# A nanobody against the cyanophage Pam3 plug protein gp18

The target is a protein containing the gp18 plug domain of the cyanophage Pam3 baseplate, and the sequence used here may cover only one domain.

Target sequence: MQEIPLNNGASNSHQTFTVKLGDNVLDFALDYISYTDKPAWTMTVSQDGINYITGAMLVPNAEVSKAYRAGLGRFFFVGDEVTIDNLGVDNHLLWVPE

Starting nanobody (VHH): DVQLVESGGGLVQAGGSLRLSCAASGFLGRILVMYWGRQAPGKGREWVSDISGSDGTTYYASSVKGRFTISRDNAKNTLYLQMNNLKPEDTALYYCVKIIEDPDGDGVTVWGQGTQVTVSS

Predicted starting complex, target first:
């Protein structure tokens, strides 16, 4: 199991980064969304320009989308409901190998 | 059926120690993630610490790092939280959570009832 570090705050309301998970190098994009009456962060995971998870909401204490099981492992979000400032501090994105 | 039961909470003076236990029964299948959370009066839920079901890797909230230690005993299906140097701000309902794999391969979240920890000054 590996924790994926996340950044927070308005200056990181759109963030991208690359992480090696197992034998795969994956591209991440996280976006803060304020158009609902609740704070939300979404996550997109891709490799070589192909999206495997697209705009999945980070909801605590759940698997982050069961889409497409391409052997890339599984993502879980644990902890508190998101705010713009608490992402990766009061909650954690976890990766578990298949 | 999976059931989680916390114990070890109580009233303790600041600087004291407590050890929380989370006993599990009825497990079938792989445990993916195990963690402790807490909820202080008038506040939202706060993640405290987690431990991997597979490799035992641990993570801690910054507010508890160096004071709290998560551990497990796989033979007893029990998760522990050793809490040292307790502070009044640690007062909360402490609960354990497990995310387990069901027979269809889906992650299913199981919640404990919680055990109250009260730290007096």
């Amino acid at each position: 199991m590996q924790e994926i570090p996340l950044n927070n705050g308005a200056s990181n309301s759109h963030q991208t980064f690359t992480v090696k998970l197992g034998d795969n190098v994956l591209d991440f994009a996280l976006d803060y969304i304020s158009y609902t009456d609740k704070p939300a962060w979404t996550m997109t995971v891709s490799q070589d320009g192909i999206n495997y998870i697209t705009g999945a909401m980070l909801v605590p204490n759940a698997e982050v989308s069961k889409a497409y099981r391409a052997g890339l492992g599984r993502f879980f979000f644990v902890g508190d409901e998101v705010t713009i400032d608490n992402l990766g501090v009061d909650n954690h994105l976890l990766w578990v190998p298949e | 059926d999976v059931q989680l039961v916390e114990s070890g909470g109580g009233l303790v003076q600041a600087g004291g120690s407590l050890r929380l236990s989370c006993a599990a029964s009825g497990f079938l299948g792989r445990i993916l993630v195990m963690y402790w959370g807490r909820q202080a009066p008038g506040k939202g839920r706060e993640w405290v610490s987690d431990i991997s079901g597979s490799d035992g890797t641990t993570y801690y909230a910054s507010s508890v790092k160096g004071r709290f230690t998560i551990s497990r005993d796989n033979a007893k299906n029990t998760l522990y939280l050793q809490m040292n140097n307790l502070k009044p701000e640690d007062t909360a309902l402490y609960y354990c959570v497990k995310i387990i794999e069901d027979p269809d391969g889906d992650g299913v979240t199981v919640w404990g009832q919680g055990t109250q920890v009260t730290v007096s000054s």

The site lies mainly on β-strands, where target residues F76, V78 and L94 form a hydrophobic patch with the N-terminal M1, bordered by polar residues such as N61, K66 and R74. In the starting nanobody, L32 and V33 of CDR1 and I99 of CDR3 gather around target F76, while E101 forms a salt bridge with target R74. Numbering runs sequentially along each chain and follows no antibody scheme. Nothing here has been measured: all structures and effects on binding are computed predictions.

## 1. V33->S

The mutation V33->S in CDR1 ranks lower than the starting design. Valine rests against target M1, F76 and L94, whereas the serine variant cannot be placed reliably on the target. A small hydroxyl side chain probably covers this greasy surface poorly and is costly to strip of water.

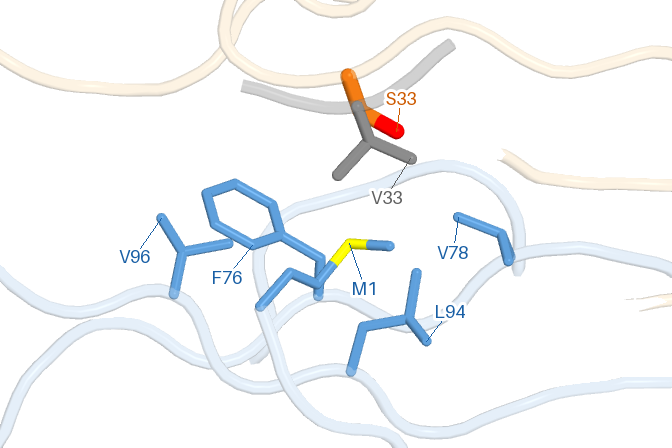
V33->S laid onto the earlier pose, with the old side chain in gray, the new one in orange, and target M1, F76, V78, L94 and V96 in blue. Dashes in these pictures mark polar contacts in a single prediction; some don't hold up in repeat predictions, and the text doesn't count them.

## 2. I99->Y

With I99->Y in CDR3, predicted affinity falls. Isoleucine lies against the ring of target F76, and no convincing complex emerges with tyrosine. Aromatic rings can pair well, but a long, rigid phenol may not fit where a compact branched chain does.

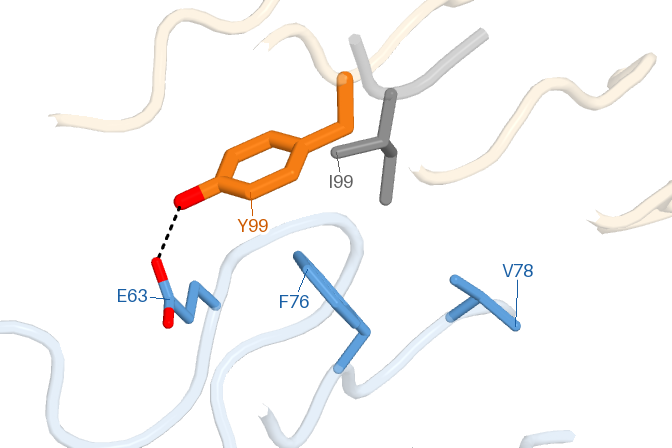
I99->Y beside target E63, F76 and V78.

## 3. I99->E

Placing a charge at the same position, I99->E, is predicted to weaken binding. The nonpolar partner of target F76 is gone and the binding mode becomes uncertain. A carboxylate is probably ill suited to burial beside a phenyl ring, particularly with target E63 nearby.

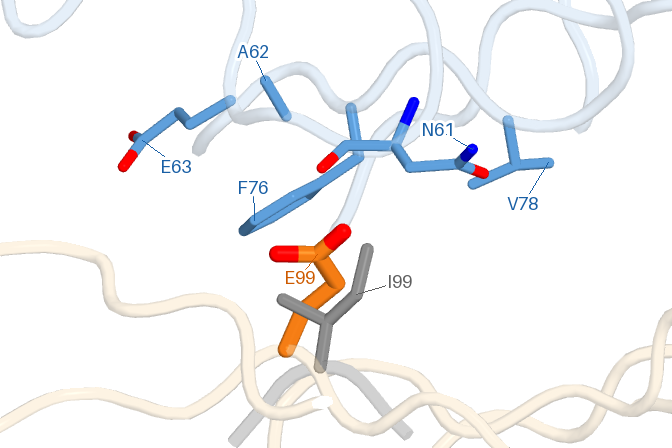
I99->E with target N61, A62, E63, F76 and V78.

## 4. V108->F

The CDR3 mutation V108->F raises predicted affinity sharply, and this design becomes the running best. Valine has no consistent target contact, and phenylalanine only grazes target N61, A62 and F76.

The larger change is a shift of the nanobody on the site. Binder V33 reaches target V96, and binder Y35 gives up its hydrogen bond to N61 and its contact with V78 to settle on M1 and L94. Framework W47 leaves target H92. The gain may come from this reseating, since the ring's own light contacts hardly account for it.

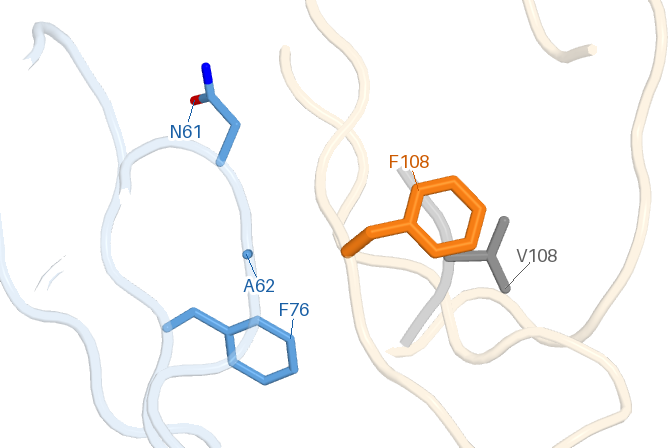
V108->F near target N61, A62 and F76.

## 5. V33->A

Added to the running best, V33->A lowers predicted affinity. In the shifted pose valine fits against target M1 and V96, while alanine only brushes M1. A contact gained between binder D106 and target K66 does not compensate. Together with the serine result, this suggests that position 33 needs enough nonpolar bulk to reach the patch.

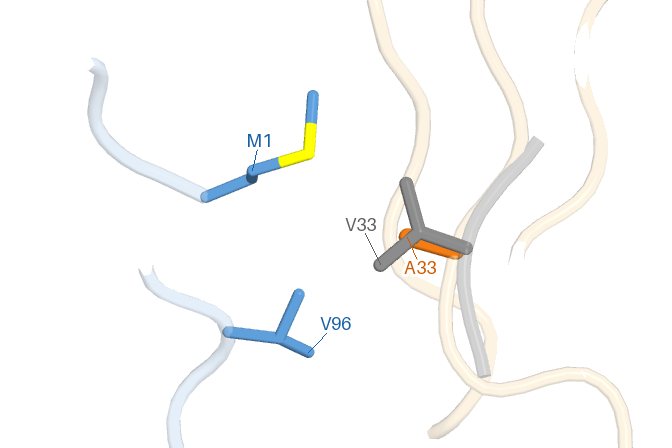
V33->A facing target M1 and V96.

## 6. T109->A

The design carrying T109->A in CDR3 ranks higher and takes over as the running best, with F108 retained. Threonine hydrogen-bonds to both the side chain and the backbone of target N61. Alanine loses those bonds but keeps the main-chain pairing with N61 and the packing against N61 and V78.

The hydroxyl thus appears dispensable. A polar group at an interface must give up its bonds to water, and here the replacement bonds may not repay that cost.

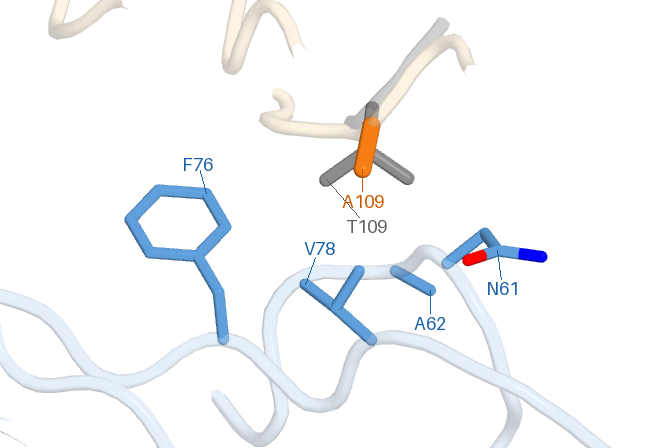
T109->A among target N61, A62, F76 and V78.

## 7. G107->Y

Predicted affinity falls with G107->Y in CDR3. The glycine backbone hydrogen-bonds to the main chain and side chain of target E63, and tyrosine trades these bonds for packing on R74 and F76. Target R74 also loses its salt bridge to binder E101 and its hydrogen bond to the backbone of binder G105.

Binder L32 gains contact with target V96, and binder R30 no longer sits near the like charge of R74. Even so, the disrupted polar network seems to be worth more than what replaces it.

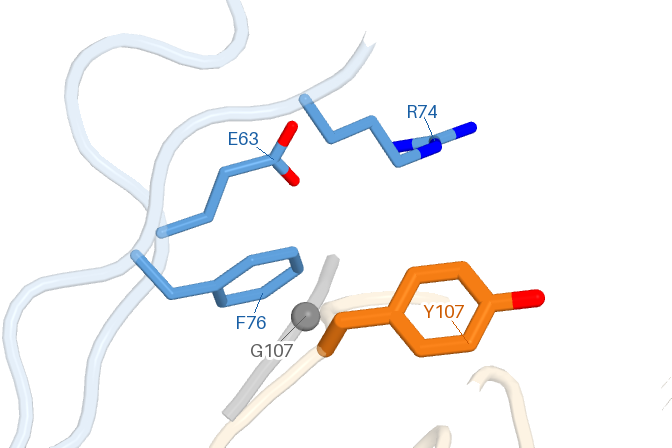
G107->Y alongside target E63, R74 and F76.

## 8. L28->I

The CDR1 mutation L28->I leaves predicted affinity essentially unchanged and is not carried forward. Neither isomer makes a lasting contact with the target, so moving the branch point probably has little bearing on the interface.

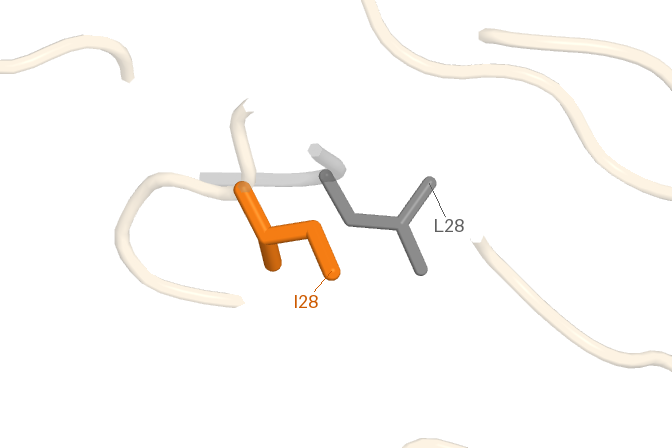
L28->I, with no target residue near enough to be drawn.

## 9. G29->F

At the neighboring position, G29->F is predicted to weaken binding greatly. Glycine has no stable target contact, yet the variant has no dependable binding mode, so lost contacts do not explain the result. Glycine permits backbone angles that other residues resist, and CDR1 may need that freedom to present residues 32 and 33.

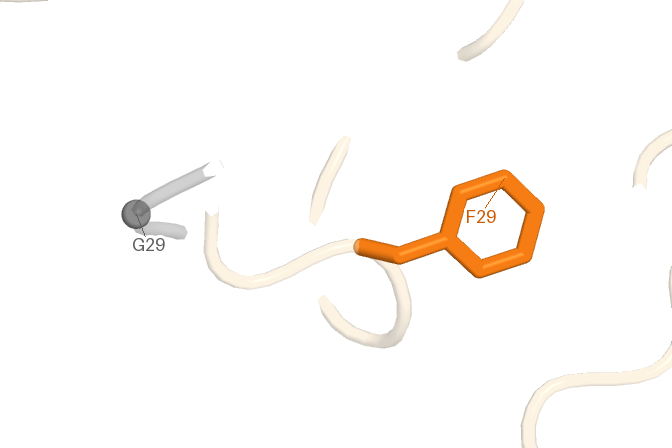
G29->F laid onto the earlier pose, with no target residue close enough to show.

## 10. I99->W

With I99->W, the design ranks far lower than the running best. The isoleucine contact with target F76 gives way to a complex that cannot be modelled with confidence. Tryptophan is largely hydrophobic, so hydrophobicity alone seems insufficient here; the broad indole probably exceeds the available space.

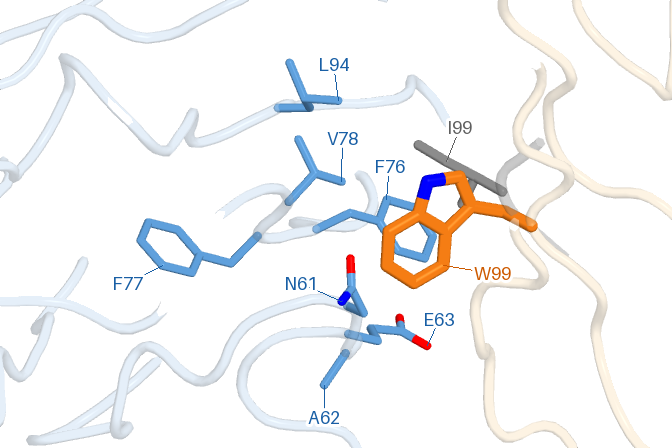
I99->W amid target residues including N61, E63, F76, V78 and L94.

## 11. F108->H

Exchanging one ring for another, F108->H, makes no appreciable difference to predicted affinity, and the running best keeps phenylalanine. Histidine skims target N61, A62 and F76 just as phenylalanine does. Tolerance of a smaller, more polar ring suggests that this side chain is not a tightly buried anchor.

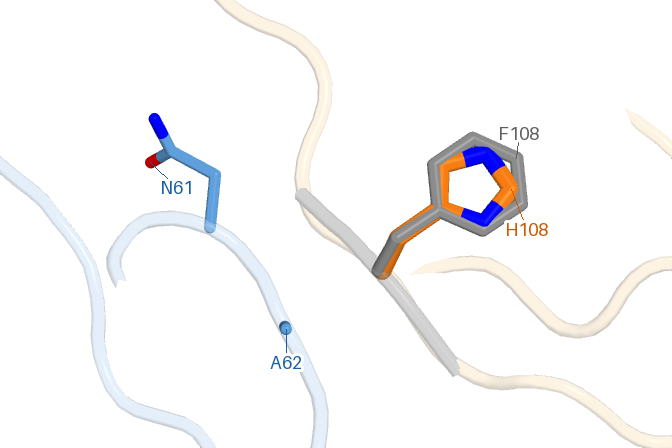
F108->H next to target N61 and A62.

## 12. A109->F

The mutation A109->F ranks lower. Phenylalanine extends the packing from target N61 and V78 to A62 and F76, but the main-chain hydrogen bond to N61 disappears and the nanobody moves. Binder Y35 returns from M1 and L94 to N61 and V78, binder V33 regains L94, and framework R45 loses a salt bridge with target D80.

Alanine outranks both threonine and phenylalanine here, which suggests that a small side chain best lets this stretch of backbone lie against the target.

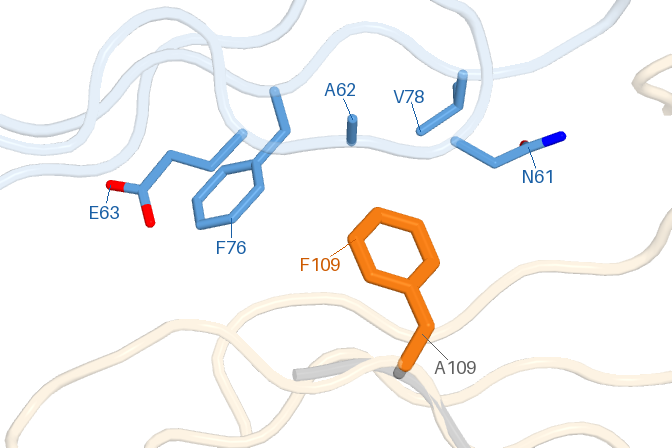
A109->F with the old binder laid onto the new pose, near target N61, A62, E63, F76 and V78.

## 13. D106->N

Predicted affinity holds about level with D106->N in CDR3, and the mutation is not kept. Aspartate makes only glancing contact with target E63 and R74, and asparagine makes none that persists. Framework W111 also slips off target V78. Neither that contact nor the charge at 106 appears decisive in this design.

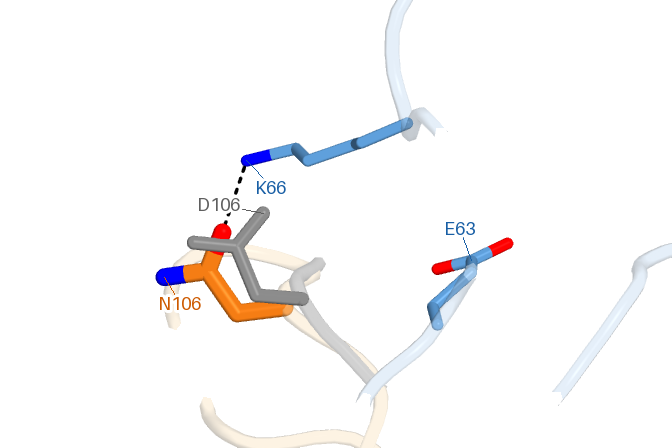
D106->N with target E63 and K66.

## 14. G29->F + Y59->D

Combining G29->F + Y59->D, in CDR1 and CDR2, makes predicted affinity fall steeply. In the running best, G29 has no regular target partner and Y59 only just reaches target M1; the double mutant finds no trustworthy pose. Because G29->F alone causes a large drop, the effect of the aspartate cannot be separated out.

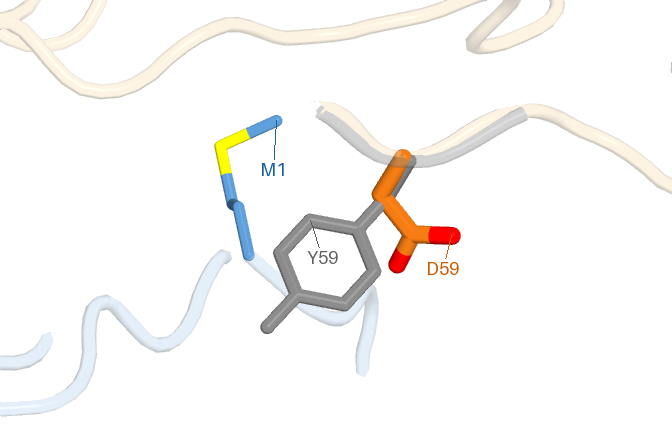
Y59->D laid onto the earlier pose, beside target M1.

## 15. R30->T

The design with R30->T in CDR1 ranks about the same as the running best, which retains arginine. R30 sits close to the like charge of target R74, whereas threonine makes no sustained contact. Removing a repulsion might be expected to help, but water and the nearby carboxylate of binder E101 may already soften it.

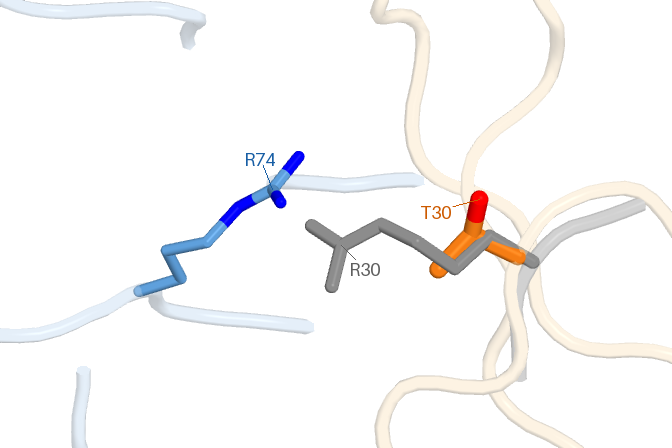
R30->T opposite target R74.

## 16. G105->Y

In CDR3, G105->Y is predicted to weaken binding severely. The glycine backbone hydrogen-bonds to target R74, and with tyrosine the nanobody has no well-defined placement. A bulky side chain may clash, or may prevent the turn that directs the backbone toward the arginine.

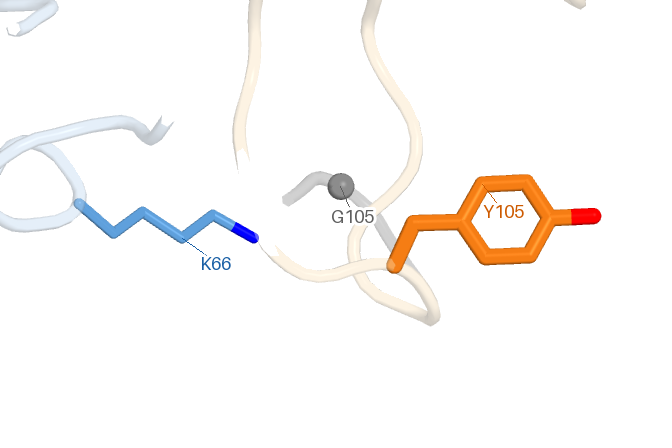
G105->Y laid onto the earlier pose, near target K66.

## 17. I99->Y

Made this time alongside F108 and A109, I99->Y ranks far lower than the running best. Once more, isoleucine contacts target F76 and the tyrosine variant cannot be positioned reliably. The shifted pose apparently offers no more room for a large ring than the starting pose.

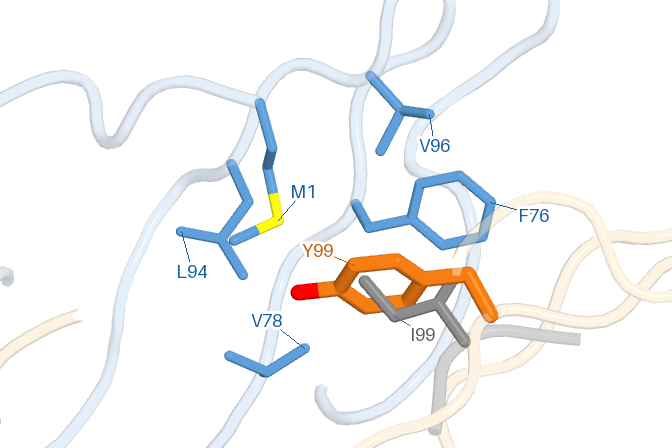
I99->Y with target M1, F76, V78, L94 and V96.

## 18. L32->I + F108->V

With L32->I + F108->V, predicted affinity rises, and the pair is carried into the running best. In CDR1, leucine contacts target F76, while isoleucine spans F76 and V96. In CDR3, the restored valine lightly touches target N61 and gives up the ring's faint contacts with A62 and F76.

Wider coverage of the hydrophobic patch by I32 is a plausible cause, but neither mutation is tested alone in this background. The result does show that the ring at 108, so helpful when introduced, is not required once I32 and A109 are present.

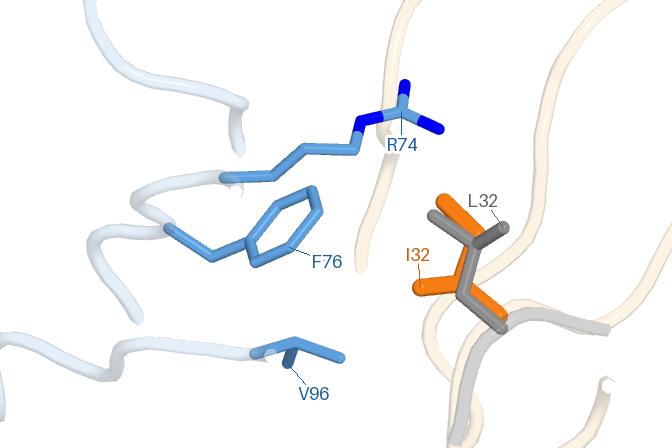
L32->I beside target R74, F76 and V96.

## What the target favors

Design 18 is the best overall. It differs from the start by L32->I + T109->A and ranks far higher, with a predicted interface of moderate confidence.

Final sequence: DVQLVESGGGLVQAGGSLRLSCAASGFLGRIIVMYWGRQAPGKGREWVSDISGSDGTTYYASSVKGRFTISRDNAKNTLYLQMNNLKPEDTALYYCVKIIEDPDGDGVAVWGQGTQVTVSS

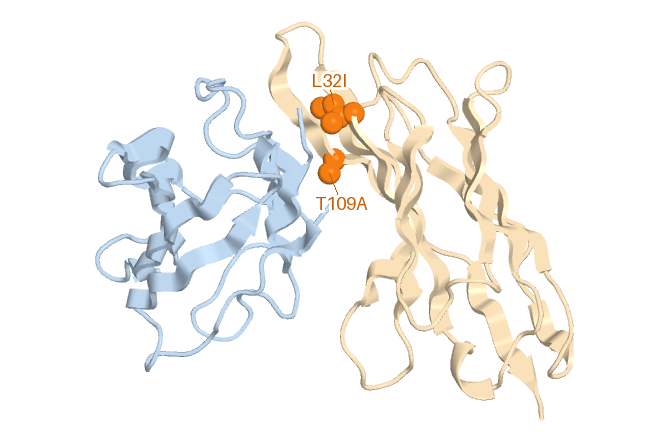
The final complex, with the target in pale blue, the binder in pale orange, and side chains that differ from the start as orange spheres.

The predictions favor medium-sized, branched aliphatic side chains over the hydrophobic patch: binder I32 on target F76 and V96, V33 on M1 and V96, and I99 on F76. Binder Y35 extends this cover to M1 and L94.

Along the polar border, they favor small CDR3 residues that bond through the backbone: G105 to target R74, G107 to E63, and A109 to N61. Modelled salt bridges join binder E101, D106 and R45 to target R74, K66 and D80, respectively, and framework W111 hydrogen-bonds to N61 while resting on V78 and G79. Of these supporting residues only D106 is mutated, with little effect. Binder positions 28, 30 and 108 also allow some variation.

The predictions disfavor shrinking binder residue 33, placing a large ring or a negative charge at 99, and putting aromatic bulk at 109 or in place of the glycines at 29, 105 and 107. On this surface, extra side-chain packing is predicted to be a poor trade when it costs the backbone hydrogen bonds of CDR3.